Student: The target is a Fido domain-containing protein.

Target sequence: MVSDNIVMKIHKQYLTETNEQILLRHKKRTGEPVYIGIIQKNMDEVLTMINNVGNSGNKEQDLLEITAHILGVITLKQPFLDGNRRTGIIAAGKFLRDNGYDLDIDPEEENSELRSMLRRTKNRMLTLNQEVMGQLSFYISKRMKEHEPRR

Starting minibinder: MSIKEIKEEARKDLEKELKKAQKPKLKEALEEFLKLHDEADEKGFADILIEAAEKFFEENKDDFYLSQFAKTLLGMQGHYRDKVREELAKQQ

In silico complex, binder last:
Amino acid sequence: MVSDNIVMKIHKQYLTETNEQILLRHKKRTGEPVYIGIIQKNMDEVLTMINNVGNSGNKEQDLLEITAHILGVITLKQPFLDGNRRTGIIAAGKFLRDNGYDLDIDPEEENSELRSMLRRTKNRMLTLNQEVMGQLSFYISKRMKEHEPRR
Amino acid sequence: MSIKEIKEEARKDLEKELKKAQKPKLKEALEEFLKLHDEADEKGFADILIEAAEKFFEENKDDFYLSQFAKTLLGMQGHYRDKVREELAKQQ
Repeated sequence: MVSDNIVMKIHKQYLTETNEQILLRHKKRTGEPVYIGIIQKNMDEVLTMINNVGNSGNKEQDLLEITAHILGVITLKQPFLDGNRRTGIIAAGKFLRDNGYDLDIDPEEENSELRSMLRRTKNRMLTLNQEVMGQLSFYISKRMKEHEPRR
Repeated sequence: MSIKEIKEEARKDLEKELKKAQKPKLKEALEEFLKLHDEADEKGFADILIEAAEKFFEENKDDFYLSQFAKTLLGMQGHYRDKVREELAKQQ
């Protein structure tokens, strides 16, 4: 069911459960140790930044802005000990699906374009850089599509 | 991909946004962006449009919808500027 209202706040559990699932699946698949945990101050900043955007009143534009911030802000602030990039990608996809959109990005496949954009976010931003966030928005806009009902 | 083809691809993205636009002010801006795009040479079109998008952002920063659209347009042109620069580097 697709909601006409973009009211969903991004709560801490939304992100931490996603991160934990990703890391536990990686551990099960590979046998490698994983490090589950958050840096609370960074998580608080992530939640504040994400929940302060998406206020245009246009559903698609607001979803796009929020999705771009989920990707960019988690990468910028590094709230998790491990798996920040993958958590951002999977949480963004889950957020869009909960709002009636599919996101055509494979979180397990390395995408050199997306990884490069996220690395620039991590390495160059004391604050959000408008051009980098704009490039994330454009990237998402080409891969964000309304969910088609099954026939 | 040639630089000419990169410019043509960028034009298609602007046209797609113009077709979607419903606010008169955004339609007018996108029509002007297409004009600037077509008048610019194939090596510098994205730099020109980045400046235009920055101006549009500053003129409309109090409108959440228009200012966020301007950021996405900046991102679009930044993407194509980078593609042109990569292609030019290959031709050396």

The structures and binding outcomes here are all computed predictions, and none has been measured.

The first design carries p.Phe64Lys in binder helix 4, where Phe64 rests against target loop residues Asn55 and Ser56. How does it fare?

Tutor: It ranks better and becomes the current lead. Lys64 keeps both neighbours, and this polar loop probably suits a flexible, charged side chain better than an aromatic ring.

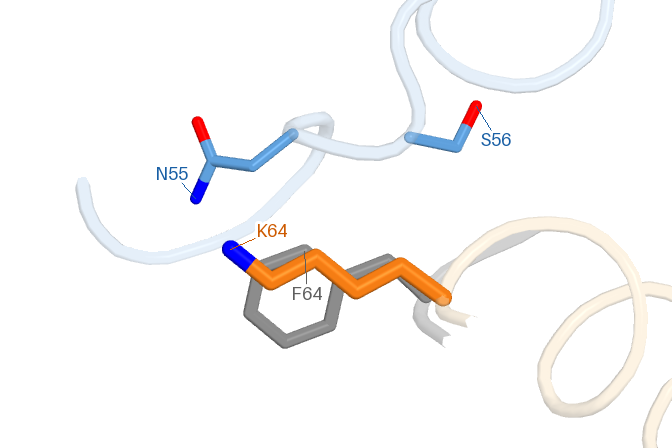
The change p.Phe64Lys, with the old side chain gray, the new one orange, and target Asn55 and Ser56 blue. Dashes in these pictures mark polar contacts in a single prediction; the description keeps to bonds found in a majority of the models.

Student: In the same helix, Thr72 hydrogen-bonds to target Ser137 and touches Phe138. What about p.Thr72Phe?

Tutor: That ranks worse. Phe72 additionally reaches target Leu64 and Ser141, but the hydrogen bond goes, and binder Lys64 leaves target Ser56. The added contact apparently cannot replace a small hydroxyl-bearing residue.

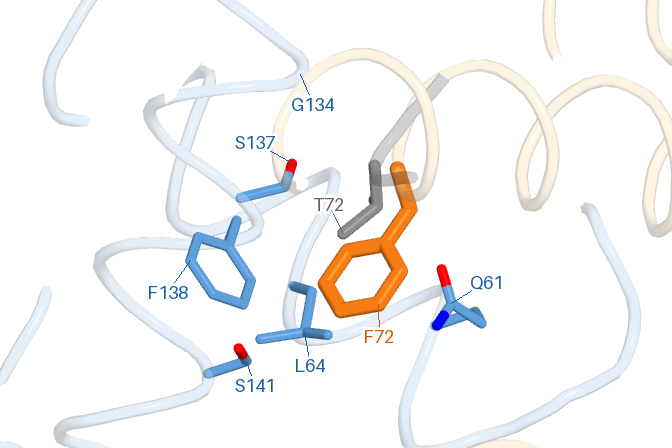
The change p.Thr72Phe, with target Leu64, Ser137, Phe138 and Ser141.

Student: And p.Thr72Tyr, replacing that same partner of target Ser137?

Tutor: It is also inferior by the score. Tyr72 hydrogen-bonds to target Ser141 instead, binder Lys16 comes near the like-charged target Lys142, and some packing on target Asn55 and Gln61 is lost. The large ring may shift the binder.

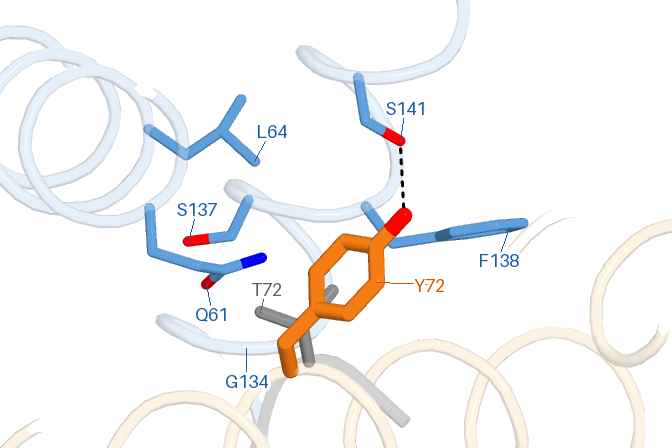
The change p.Thr72Tyr, with target Leu64, Ser137, Phe138 and Ser141.

Student: Binder Lys64 lies against target Asn55 and Ser56. What if p.Lys64Glu reverses its charge?

Tutor: The design ranks far worse, with no reliable binding arrangement predicted. Repulsion from target Glu60 and Glu65 is one possibility, though no modelled contact shows it.

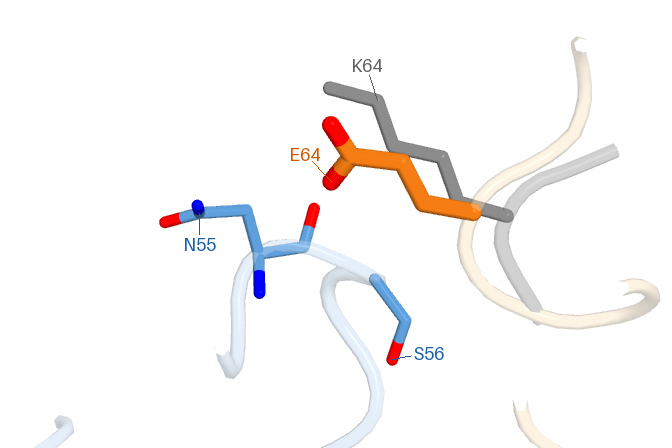
The change p.Lys64Glu beside target Asn55 and Ser56.

Student: Next door, binder Tyr65 contacts target Ser56, Asn58 and Gln61. How does p.Tyr65Lys do?

Tutor: It is expected to be a far weaker binder and cannot be placed confidently on the target. The broad ring likely provides a packing surface that lysine lacks.

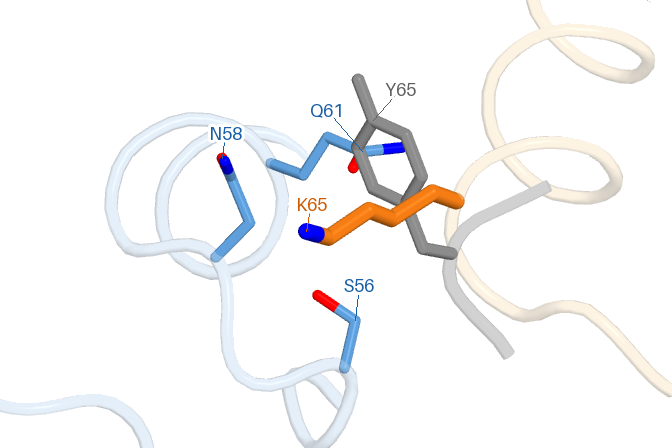
The change p.Tyr65Lys, with target Ser56, Asn58 and Gln61.

Student: What does p.Thr72Leu do, where threonine meets target Ser137 and Phe138?

Tutor: It ranks worse, so Thr72 stays. Leucine touches both and adds target Leu64. All three replacements are larger and lose the hydrogen bond to Ser137, suggesting that size, that bond or both matter.

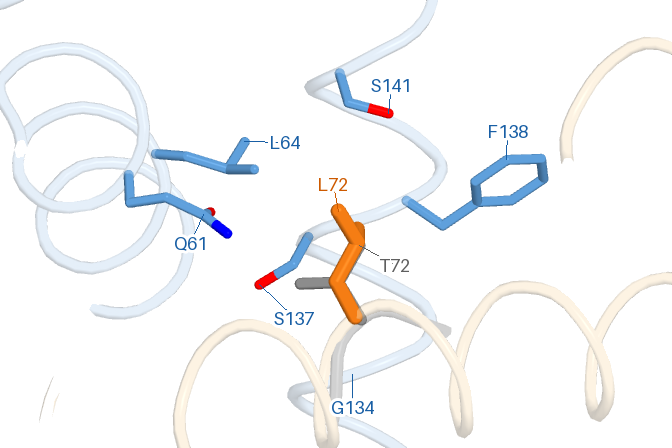
The change p.Thr72Leu, with target Leu64, Ser137 and Phe138.

Student: Further along helix 4, His79 leans on target Phe138. What happens with p.His79Asn?

Tutor: The design is far inferior by the score, and its position on the target becomes uncertain. Asparagine may be unable to substitute for a ring lying against Phe138.

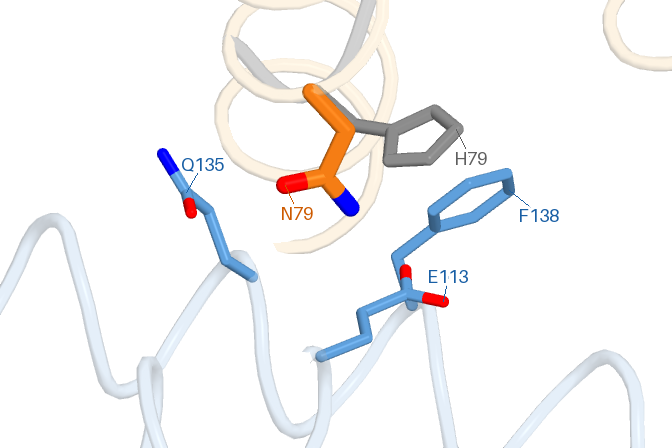
The change p.His79Asn, overlaid on the earlier design's pose, with target Glu113, Gln135 and Phe138.

Student: Asp13, in binder helix 1, also touches target Phe138. How about p.Asp13Phe?

Tutor: That is expected to be a weaker binder. Phe13 still meets Phe138, but binder Thr72 loses its hydrogen bond to target Ser137. The extra bulk may disturb the neighbouring fit.

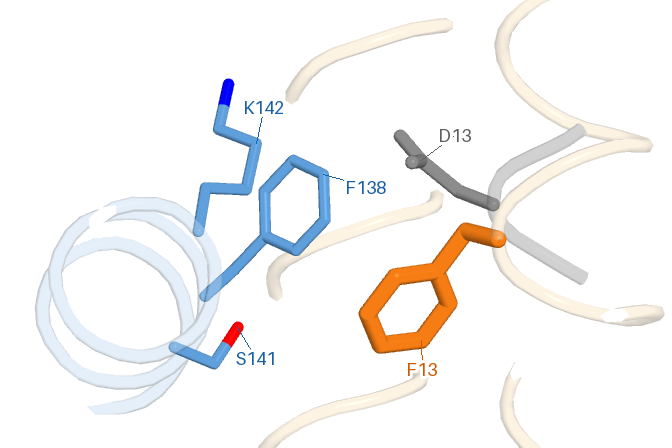
The change p.Asp13Phe, with target Phe138, Ser141 and Lys142.

Student: Met76 contacts target Phe138 from helix 4. Where does p.Met76Ser rank?

Tutor: Far worse than the current lead. Ser76 still touches Phe138, and binder Lys71 gains a hydrogen bond to target Gln130, so the contacts alone don't explain the drop. A short, polar side chain probably covers the ring less well.

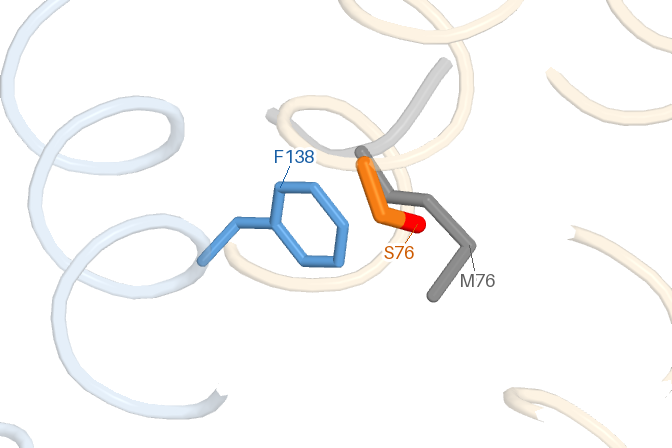
The change p.Met76Ser beside target Phe138.

Student: Suppose p.Lys64Asn comes with p.Met76Asp, replacing the lysine on target Asn55 and Ser56 and the methionine on target Phe138?

Tutor: The pair ranks far worse and yields no dependable model of the complex. A charge against Phe138 could be costly, but neither change appears alone, so the blame cannot be divided.

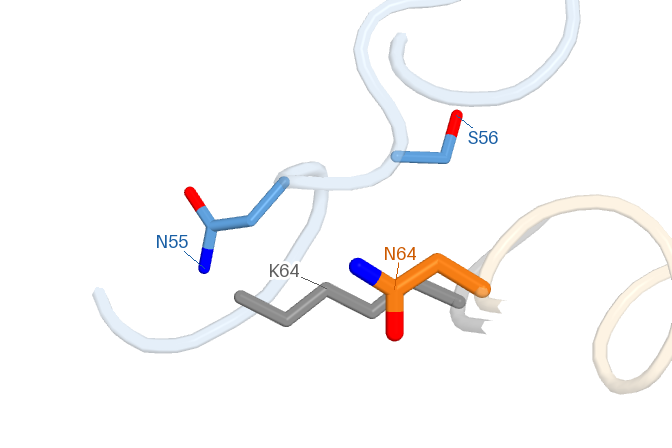
The change p.Lys64Asn, overlaid on the earlier design's pose, with target Asn55 and Ser56.

Student: Lys71 in helix 4 only grazes target Gln130 and Gly134. What does p.Lys71Ile give?

Tutor: A design superior by the score, so the current lead now carries Ile71 with Lys64. Ile71 settles against Gln130 and binder Leu74 meets target Glu131, although binder Lys20 loses its salt bridge to target Glu60. Closer packing on this target helix plausibly outweighs that loss.

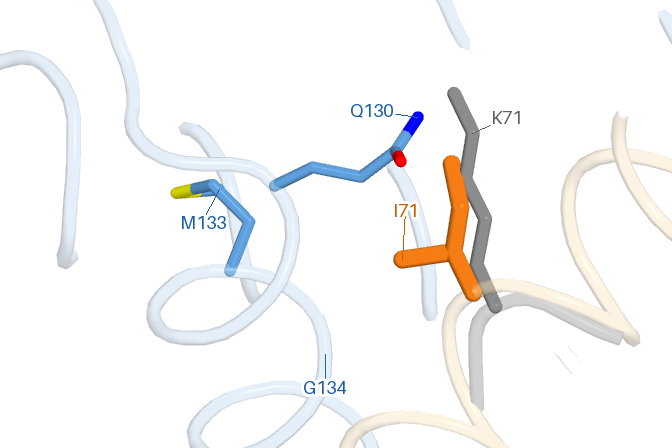
The change p.Lys71Ile, with target Gln130, Met133 and Gly134.

Student: Binder Phe57, in helix 3, rests on target Gln130, while Phe69, in helix 4, just brushes target Gln61. How do p.Phe57Leu and p.Phe69Glu fare together?

Tutor: This design is expected to be a stronger binder, and both changes join the current lead. Glu69 hydrogen-bonds to Gln61, while Leu57 hardly reaches Gln130 and binder Ile71 no longer packs there. The new polar pairing may help, but neither change can be credited separately.

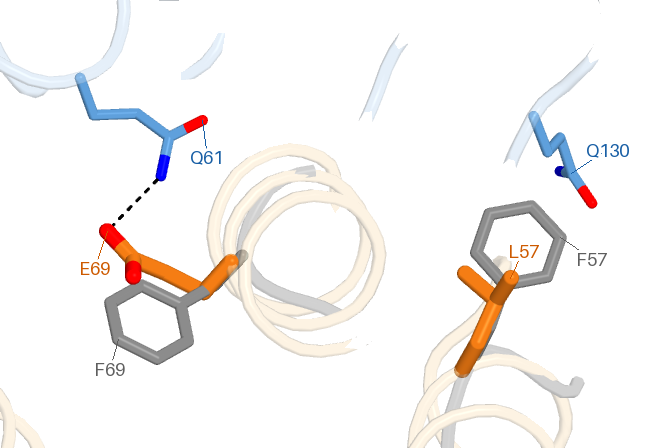
The changes p.Phe69Glu and p.Phe57Leu, with target Gln61 and Gln130.

Student: What about p.Met76Asn, at the methionine lying on target Phe138?

Tutor: It ranks worse. Asn76 keeps that contact, but binder Tyr80 loses its own with Phe138. As with serine, a shorter polar residue seems a poor substitute for methionine's nonpolar surface.

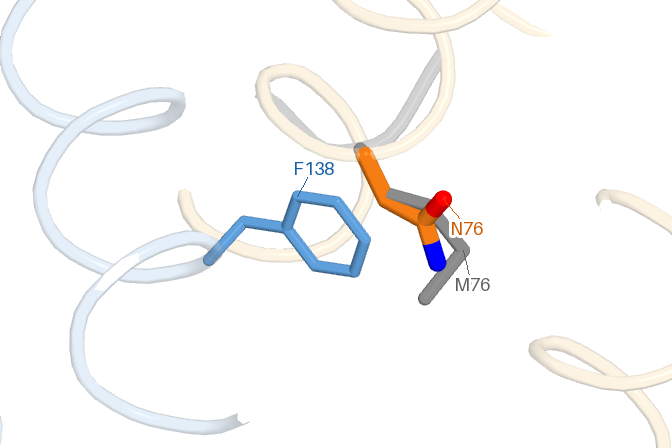
The change p.Met76Asn beside target Phe138.

Student: Gln68 in helix 4 sits against target Gln61 and Glu65. How does p.Gln68Asn compare?

Tutor: It ranks about the same, so Gln68 stays. Asn68 hydrogen-bonds to both, while binder Tyr65 loses contact with target Ser56. The gains and losses may cancel.

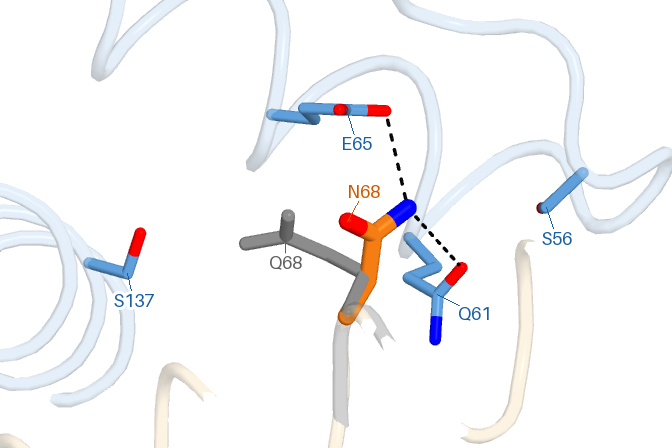
The change p.Gln68Asn, with target Ser56, Gln61 and Glu65.

Student: In the current lead, Asp13 touches target Phe138 and forms a salt bridge with target Lys142. What follows from p.Asp13Asn?

Tutor: The ranking is essentially unchanged, and Asp13 is kept. Asn13 retains the Phe138 contact without the salt bridge, which suggests that the charge pair adds little.

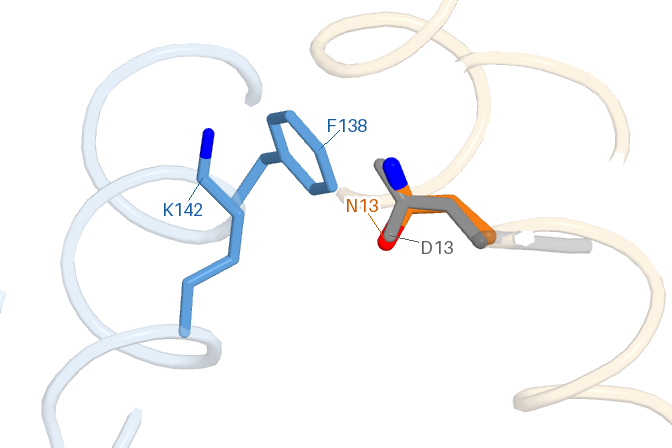
The change p.Asp13Asn, with target Phe138 and Lys142.

Student: Which design ranks best overall?

Tutor: The one carrying p.Phe57Leu, p.Phe64Lys, p.Phe69Glu and p.Lys71Ile. It ranks far better than the start, and its interface is predicted with confidence.

Its sequence: MSIKEIKEEARKDLEKELKKAQKPKLKEALEEFLKLHDEADEKGFADILIEAAEKFLEENKDDKYLSQEAITLLGMQGHYRDKVREELAKQQ

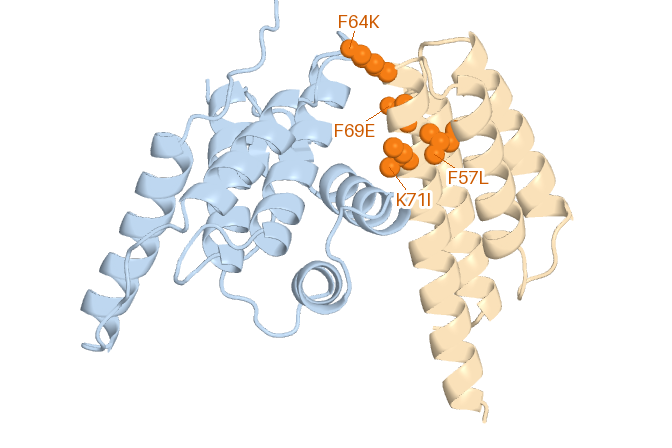
The whole final complex, with the target pale blue, the binder pale orange, and side chains that differ from the start as orange spheres.

Student: What does this target want from a binder?

Tutor: The predictions favour an interface carried mainly by binder helix 4. Around target Phe138, they favour the long, nonpolar Met76 and the ring of His79, which also hydrogen-bonds to target Glu113 in the best design. Binder Tyr80 packs alongside, the small Thr72 bonds to target Ser137, and position 13 accepts aspartate or asparagine.

At the target's polar loop and nearby Gln61, they favour lysine at binder position 64, tyrosine at 65 and either amide at 68. Glu69 is favoured in combination with Leu57. Near target Gln130, isoleucine suits binder position 71 better than lysine, while binder Leu74 packs against target Glu131 and Arg81 forms a salt bridge with it.

On the binder, the predictions argue against bulky residues at 72, phenylalanine at 13, glutamate at 64, short polar residues at 76, and trading the rings at 65 and 79 for lysine and asparagine, respectively.